Sequence edits to an antibody Fv modelled against the RimM PRC barrel domain

The target was the PRC barrel domain of ribosome maturation factor RimM from Bacillus cytotoxicus.

Target sequence: EGEYYYHEVIGCKVVTENGEELGTITEILSPGANDVWVIKRPKGQDLLIPYIDDIVLQVNVEQKQVTIHVMEGL

Starting Fv, numbered sequentially along each chain: VH: QVQLVQSGAEVKKPGASVKVSCKAFGYTFTSYIIHWVRQAPGQGLEWVGWIVPIVGLTRYAQKFQGRVTMTRDTSISTAYMELSRLRSDDTAVYYCARASLFNARRLDSWGQGTMVTVSS VL: DIQMTQSPSSVSASVGDRVTIACQASQYIDKNLNWYQQRPGKAPQLLIYKADSLQSGVPSRFSGSGSGTDFTLTINSLQPEDFATYYCQQFNISTSTFGGGTKLEIK

Structure prediction before any mutation:
Amino acid sequence: EGEYYYHEVIGCKVVTENGEELGTITEILSPGANDVWVIKRPKGQDLLIPYIDDIVLQVNVEQKQVTIHVMEGL
Amino acid sequence: QVQLVQSGAEVKKPGASVKVSCKAFGYTFTSYIIHWVRQAPGQGLEWVGWIVPIVGLTRYAQKFQGRVTMTRDTSISTAYMELSRLRSDDTAVYYCARASLFNARRLDSWGQGTMVTVSS
Amino acid sequence: DIQMTQSPSSVSASVGDRVTIACQASQYIDKNLNWYQQRPGKAPQLLIYKADSLQSGVPSRFSGSGSGTDFTLTINSLQPEDFATYYCQQFNISTSTFGGGTKLEIK
Repeated sequence: EGEYYYHEVIGCKVVTENGEELGTITEILSPGANDVWVIKRPKGQDLLIPYIDDIVLQVNVEQKQVTIHVMEGL
Repeated sequence: QVQLVQSGAEVKKPGASVKVSCKAFGYTFTSYIIHWVRQAPGQGLEWVGWIVPIVGLTRYAQKFQGRVTMTRDTSISTAYMELSRLRSDDTAVYYCARASLFNARRLDSWGQGTMVTVSS
Repeated sequence: DIQMTQSPSSVSASVGDRVTIACQASQYIDKNLNWYQQRPGKAPQLLIYKADSLQSGVPSRFSGSGSGTDFTLTINSLQPEDFATYYCQQFNISTSTFGGGTKLEIK
């Protein structure tokens, strides 16, 4: 619960809490205890999303969808 | 106003270590990445690495791997870069710069720079 | 690592001239390239991001173009304050590389 395999996360669509679709998770940076997910966007530069409760609201592996907070700096 | 304020100039001997600080003002520190870039006198810019302050994740340029450590203290909105086993060719101005998590490659605000001089 | 080659290494031009600075990547980088201006004694400042997007507050006489491996910064109608060194920069997700710089001298 709250732990996900690489293949469950790679390919998930990422949306904001407001419904804006951001892109797709293509890579996980995992230097130990703190994962950062890399989101490829159709346009624009890749996003770095730390996998922590303050940022990642919901992970739905069956629908291949992740919901995040909209953070300062967008 | 967004501002990054760095610690003052340092003079070190070869073999010593230096720790440069970068204090952030005017924005939410944990919403941004801090990059470190250096510039030797008369030379171009050289990327050293970055840290993601909210989680402490770091990445370093290969040439600095094993000699550089980047840390932060989120309670005082401050990032640090420590470079060990200093050599004369580490003499440079060291800059911190920020990028948002949503534009991690765009260094949109830079500190004033910290001169580190390594001399025998 | 991706190598970034800038040319020319220096250029002299007059106020009012149009100047073009080139940057070439050793591998395909799409539009993942930024341009920075560094005035003497100052920290670098971002001019252009994503190859052709103008940073807020940068005069419209600056423009960027290119995709893939070949990129250009153009300054139309040079002003005295444009005397500076210009750097291109590429990122991949984990690393970054700057070009060697182009020094622009105003006659």

All structures and binding effects were predicted by computation, and none was measured.

The first variant, VH Y32H/VL I93H, was computed to be unfavorable relative to the starting design. VH Tyr32 had rested against target Glu72, and VL Ile93 against target Val38. The polar histidines may have weakened this packing, but no reliable binding pose emerged to show which edit mattered.

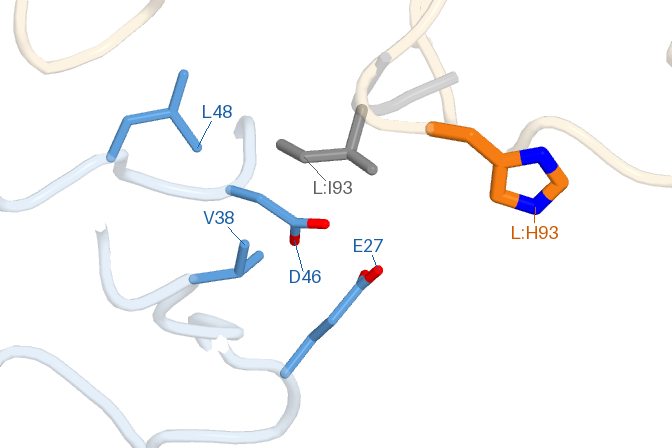
VL I93H near target Val38, Asp46 and Leu48, with the old side chain gray, the new one orange and target residues blue. Each close-up shows one of several predicted models, with close polar atoms joined by dashes; the description keeps to bonds found in a majority of the models.

VL N32R/N34H/S94K was also computed to be unfavorable. Of the original residues, only VL Asn34 reached the target, grazing Gln45. The variant could not be placed with confidence, and the sparse original contacts did not explain the decline.

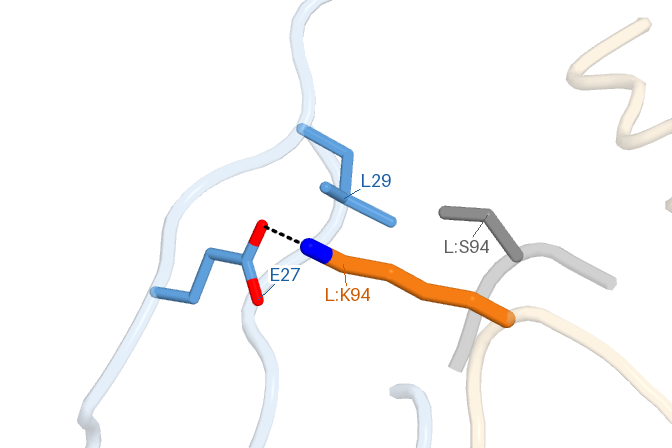
VL S94K near target Glu27 and Leu29.

For VH L57I/A104D, the computed effect was unfavorable. VH Leu57 had lain against target Leu29, Pro31 and Val36, and VH Ala104 against target Leu48. A carboxylate beside that leucine could be costly to desolvate, although the pose was uncertain and the reshaped side chain at VH 57 may have contributed.

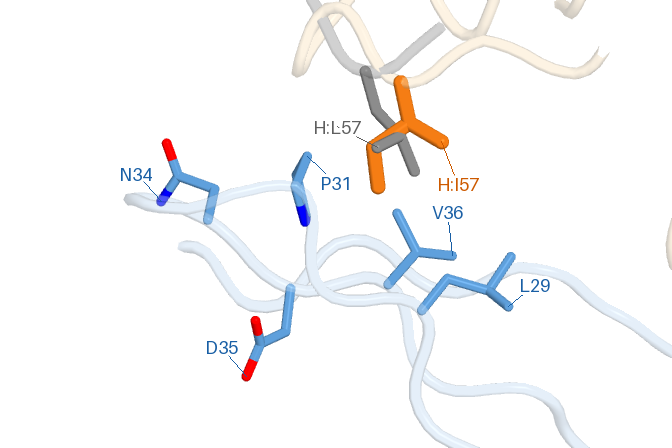
VH L57I beside target Leu29, Pro31 and Val36.

VH L101F/R105K was computed to be unfavorable. VH Leu101 had shared a backbone hydrogen bond with target Leu48 and fitted among Leu48, Pro50 and Met71, while VH Arg105 had formed a salt bridge with target Asp46. Lysine kept the charge, so crowding by phenylalanine was a plausible cause, though no dependable pose was available to check it.

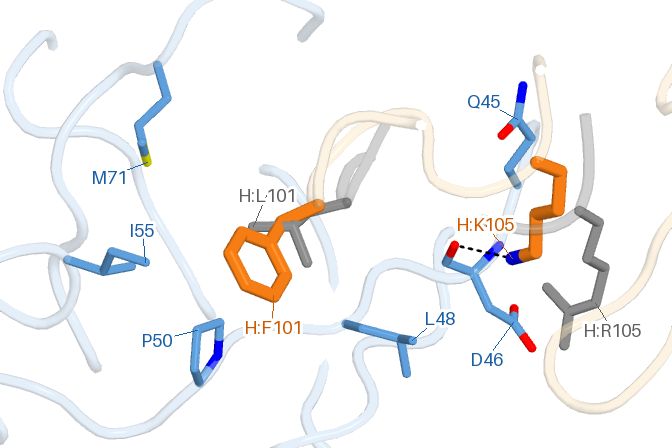
VH L101F/R105K with target Asp46, Leu48, Pro50 and Met71.

The computed outcome of VH Y27R/F102E was unfavorable. VH Tyr27 had only brushed target Glu72, whereas VH Phe102 had contacted target Leu47, Ile49, Met71 and Leu74. Glutamate may have been poorly suited to this nonpolar patch, but the new contacts remained unresolved.

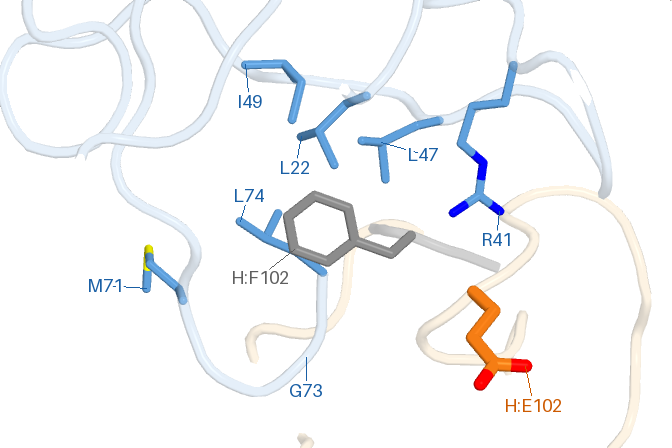
VH F102E among target Leu47, Ile49, Met71 and Leu74.

VH S31R/F102L was likewise computed to be unfavorable, and its pose was uncertain. Leucine may have filled the site of VH Phe102 less completely, or arginine may have been too bulky where VH Ser31 had skimmed target Met71 and Glu72.

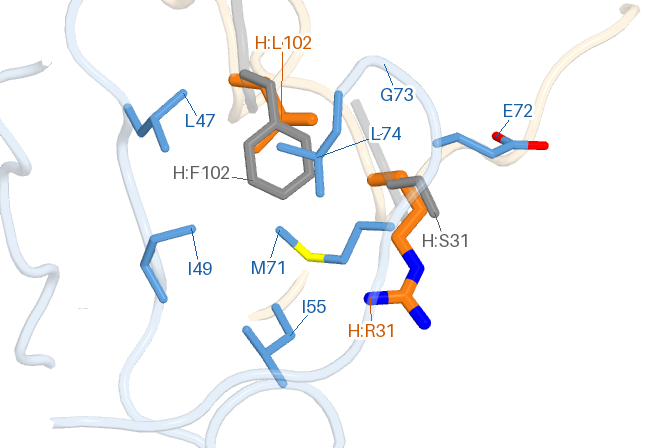
VH S31R/F102L near target Ile49, Met71, Glu72 and Leu74.

VH F102Q/N103W gave an unfavorable prediction. It exchanged the packed ring of VH Phe102 for an amide and put a large indole where VH Asn103 had lightly touched target Gln45 and Gly73. Without a reliable pose, lost packing could not be distinguished from crowding.

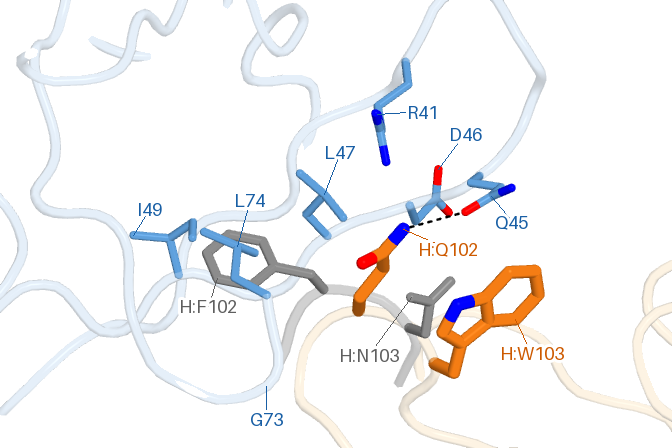
VH F102Q/N103W with target Gln45, Leu47 and Gly73.

VH R105I/VH D108E/VL T95S was computed to be about neutral, so the starting Fv remained the working design. VH Ile105 lost the salt bridge to target Asp46 and only grazed Gln45, and VH Thr28 lost its backbone hydrogen bond to target Glu72. The other edited positions made no persistent contact. The salt bridge therefore appeared dispensable.

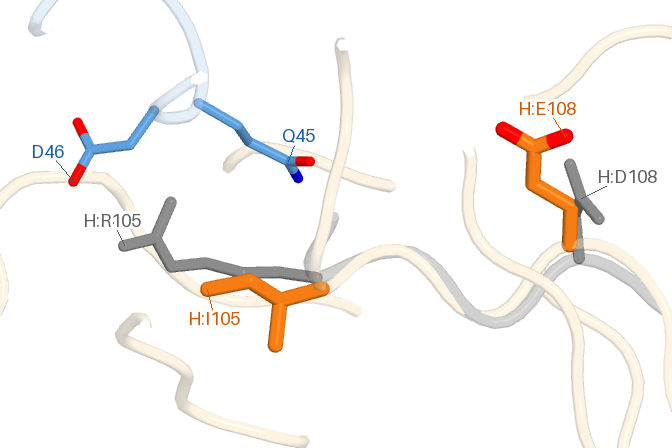
VH R105I/D108E with target Gln45 and Asp46.

VH R105L/VL K31D was computed to be favorable and became the working design. VH Leu105 gave up the salt bridge and formed a backbone hydrogen bond to target Gln45. VH Ala104 shifted from target Leu48 to Gln45, and the VH Thr28 backbone bond was lost. The CDR-H3 loop may have settled differently, but a contribution from VL Asp31, which had no stable contact, could not be excluded.

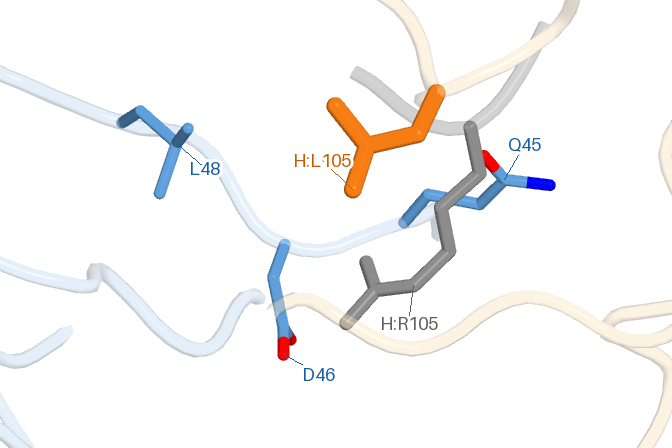
VH R105L beside target Gln45, Asp46 and Leu48.

On this background, VH N103S/A104T was computed to make little difference and was not kept. VH Ser103 hydrogen-bonded to target Gln45, replacing a marginal contact with Gly73, and VH Thr104 leaned on target Leu48 instead of Gln45. The old and new contacts seemed to be of similar value.

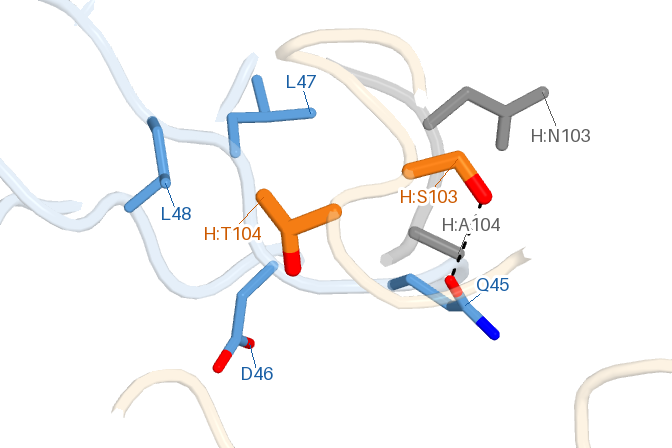
VH N103S/A104T near target Gln45 and Leu48, with the old binder laid onto the new pose.

VH F102Y/VL F91Y/VL I93V was also computed to be roughly neutral and was set aside. VH Tyr102 retained nonpolar packing and hydrogen-bonded to the target Met71 backbone. VL Tyr91 gained a hydrogen bond to target Gln45, and VL Val93 kept target Val38 while trading Asp46 and Leu48 for Leu29. Loss of the VH Leu105 backbone bond, or the cost of burying hydroxyls, may have offset the gains.

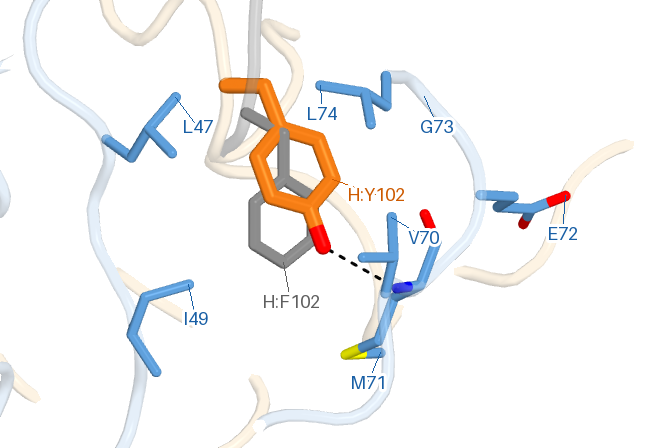
VH F102Y among target Leu47, Val70, Met71 and Leu74.

VH L101N/F102R was computed to be strongly unfavorable, with no trustworthy pose. Both edits replaced packed nonpolar side chains with polar ones: VH Leu101 had covered target Leu48 and Pro50, and VH Phe102 target Ile49, Met71, Gly73 and Leu74. The shorter asparagine probably matched the leucine's site poorly, although this variant alone could not separate the edits.

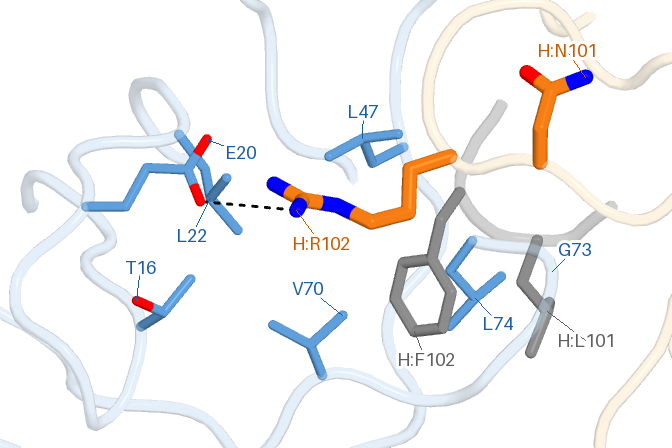
VH L101N/F102R with target Glu20, Leu47, Gly73 and Leu74.

VH F102R/A104P was computed to be favorable and was carried forward. VH Arg102 left target Ile49 and Met71 but still packed against Leu74, formed a salt bridge with Glu20 and hydrogen-bonded to the backbones of Gly73 and Leu74, despite the nearby positive charge of target Arg41. VH Pro104 moved from target Gln45 onto Leu47 and Leu48, and the VH Leu105 backbone bond disappeared. Arginine's length may have let it cross the nonpolar patch to a charged partner, while proline may have stiffened the loop. The preceding result thus probably reflected the loss of VH Leu101 or the absence of this proline.

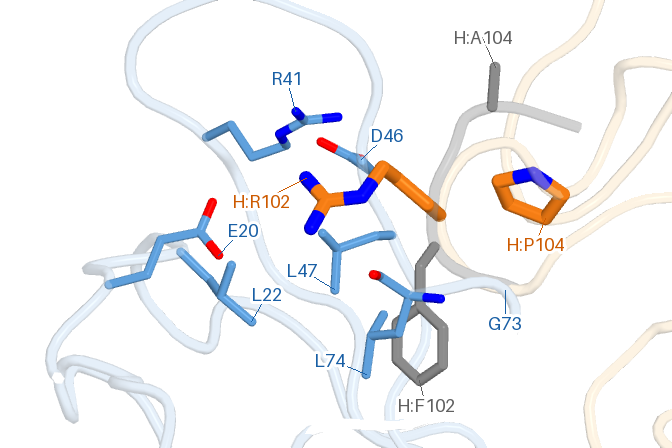
VH F102R/A104P with target Glu20, Arg41, Leu47 and Leu74.

The computed effect of VH Y32H/T58M was about neutral, leaving the working design unchanged. VH His32 kept the contact with target Glu72 but not Gly73, and VH 58 had no lasting contact as either residue. This tolerance suggested that VL I93H had been the costlier edit in the first variant, although the backgrounds differed.

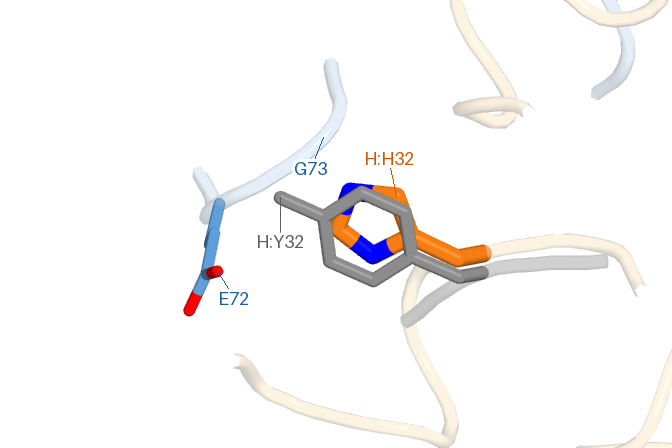
VH Y32H beside target Glu72 and Gly73.

VH Y32P/L57F was computed to be strongly unfavorable. Proline removed the ring lying against target Glu72 and Gly73 and may have distorted CDR-H1, while phenylalanine may have crowded target Leu29, Pro31 and Val36. The pose was too uncertain to confirm either explanation.

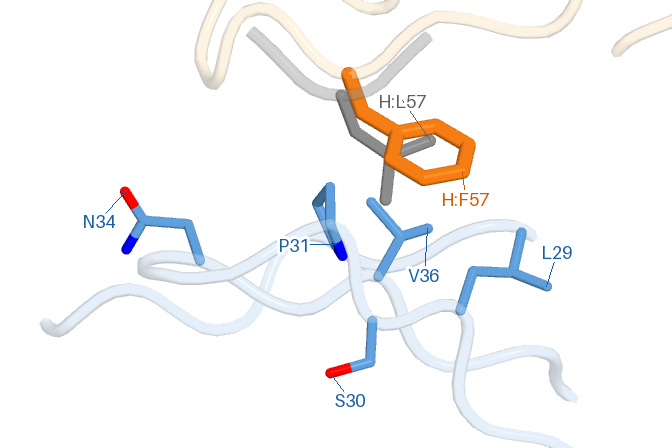
VH L57F beside target Leu29, Pro31 and Val36.

VH I33V/L57V gave a favorable prediction and entered the working design. VH Val33, like the isoleucine, only grazed target Leu48. VH Val57 kept target Val36 but lost Leu29 and Pro31, while VH Val52 and Val55 gained packing against target Val36 and Pro50, respectively. The smaller side chains may together have let CDR-H2 sit closer.

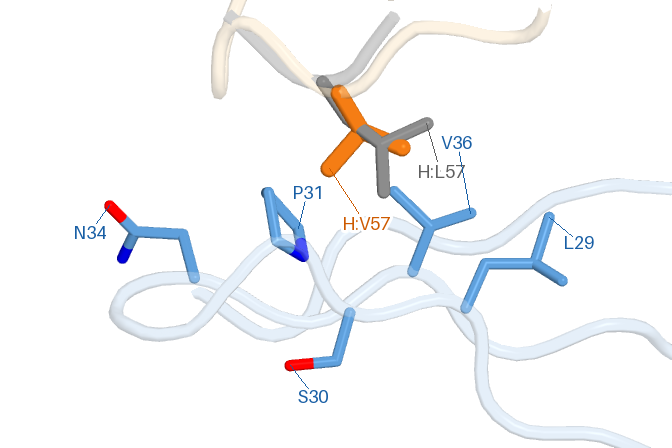
VH L57V beside target Leu29, Pro31 and Val36.

VH S31N/N103E/R106D was computed to be favorable and was retained. VH Asn31 turned a glancing contact into a hydrogen bond to the target Glu72 backbone. VH Glu103 replaced a hydrogen bond to target Arg41 with a salt bridge and also bonded to Gln45. Target Gln45 gained further hydrogen bonds from VH Asp106, previously a noncontacting arginine, and from the VH Leu105 backbone. A more acidic loop plausibly suited the region around target Arg41, though no edit was isolated.

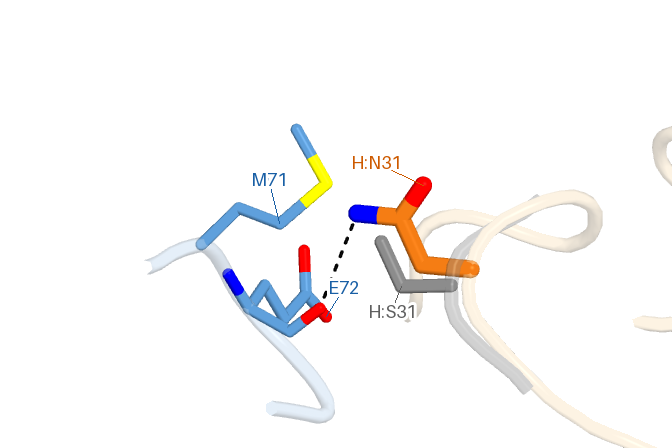
VH S31N near target Met71 and Glu72.

The best design combined VH S31N/I33V/L57V/F102R/N103E/A104P/R105L/R106D with VL K31D. It was computed to be far more favorable than the start, with a confidently modelled interface.

Final sequence: VH: QVQLVQSGAEVKKPGASVKVSCKAFGYTFTNYVIHWVRQAPGQGLEWVGWIVPIVGVTRYAQKFQGRVTMTRDTSISTAYMELSRLRSDDTAVYYCARASLREPLDLDSWGQGTMVTVSS VL: DIQMTQSPSSVSASVGDRVTIACQASQYIDDNLNWYQQRPGKAPQLLIYKADSLQSGVPSRFSGSGSGTDFTLTINSLQPEDFATYYCQQFNISTSTFGGGTKLEIK

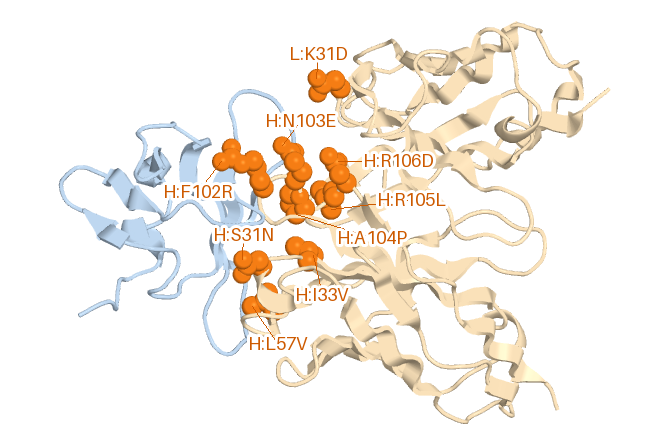
The final complex, with the target pale blue, the binder pale orange and side chains that differ from the start as orange spheres.

Overall, the predictions favored a CDR-H3 with nonpolar packing flanked by charge pairs. VH Leu101 and Pro104 covered target Leu47, Leu48 and Pro50, supported at Leu48 by VH Trp50 and VL Ile93. A long basic side chain at VH 102, introduced with the proline, reached target Glu20. An acid at VH 103 paired with target Arg41 and joined VH Asp106 and the VH Leu105 backbone in hydrogen bonding to target Gln45. Elsewhere, the predictions favored compact nonpolar residues at VH 52, 55 and 57 against target Val36 and Pro50, and hydrogen-bonding residues at VH 28, 31 and 32 around target Glu72.

The predictions disfavored variants with phenylalanine or asparagine at VH 101; glutamate, glutamine or leucine at VH 102; aspartate at VH 104; proline at VH 32; phenylalanine at VH 57; or histidine at VL 93. Each was tried alongside another edit, so these individual cautions remained inferences.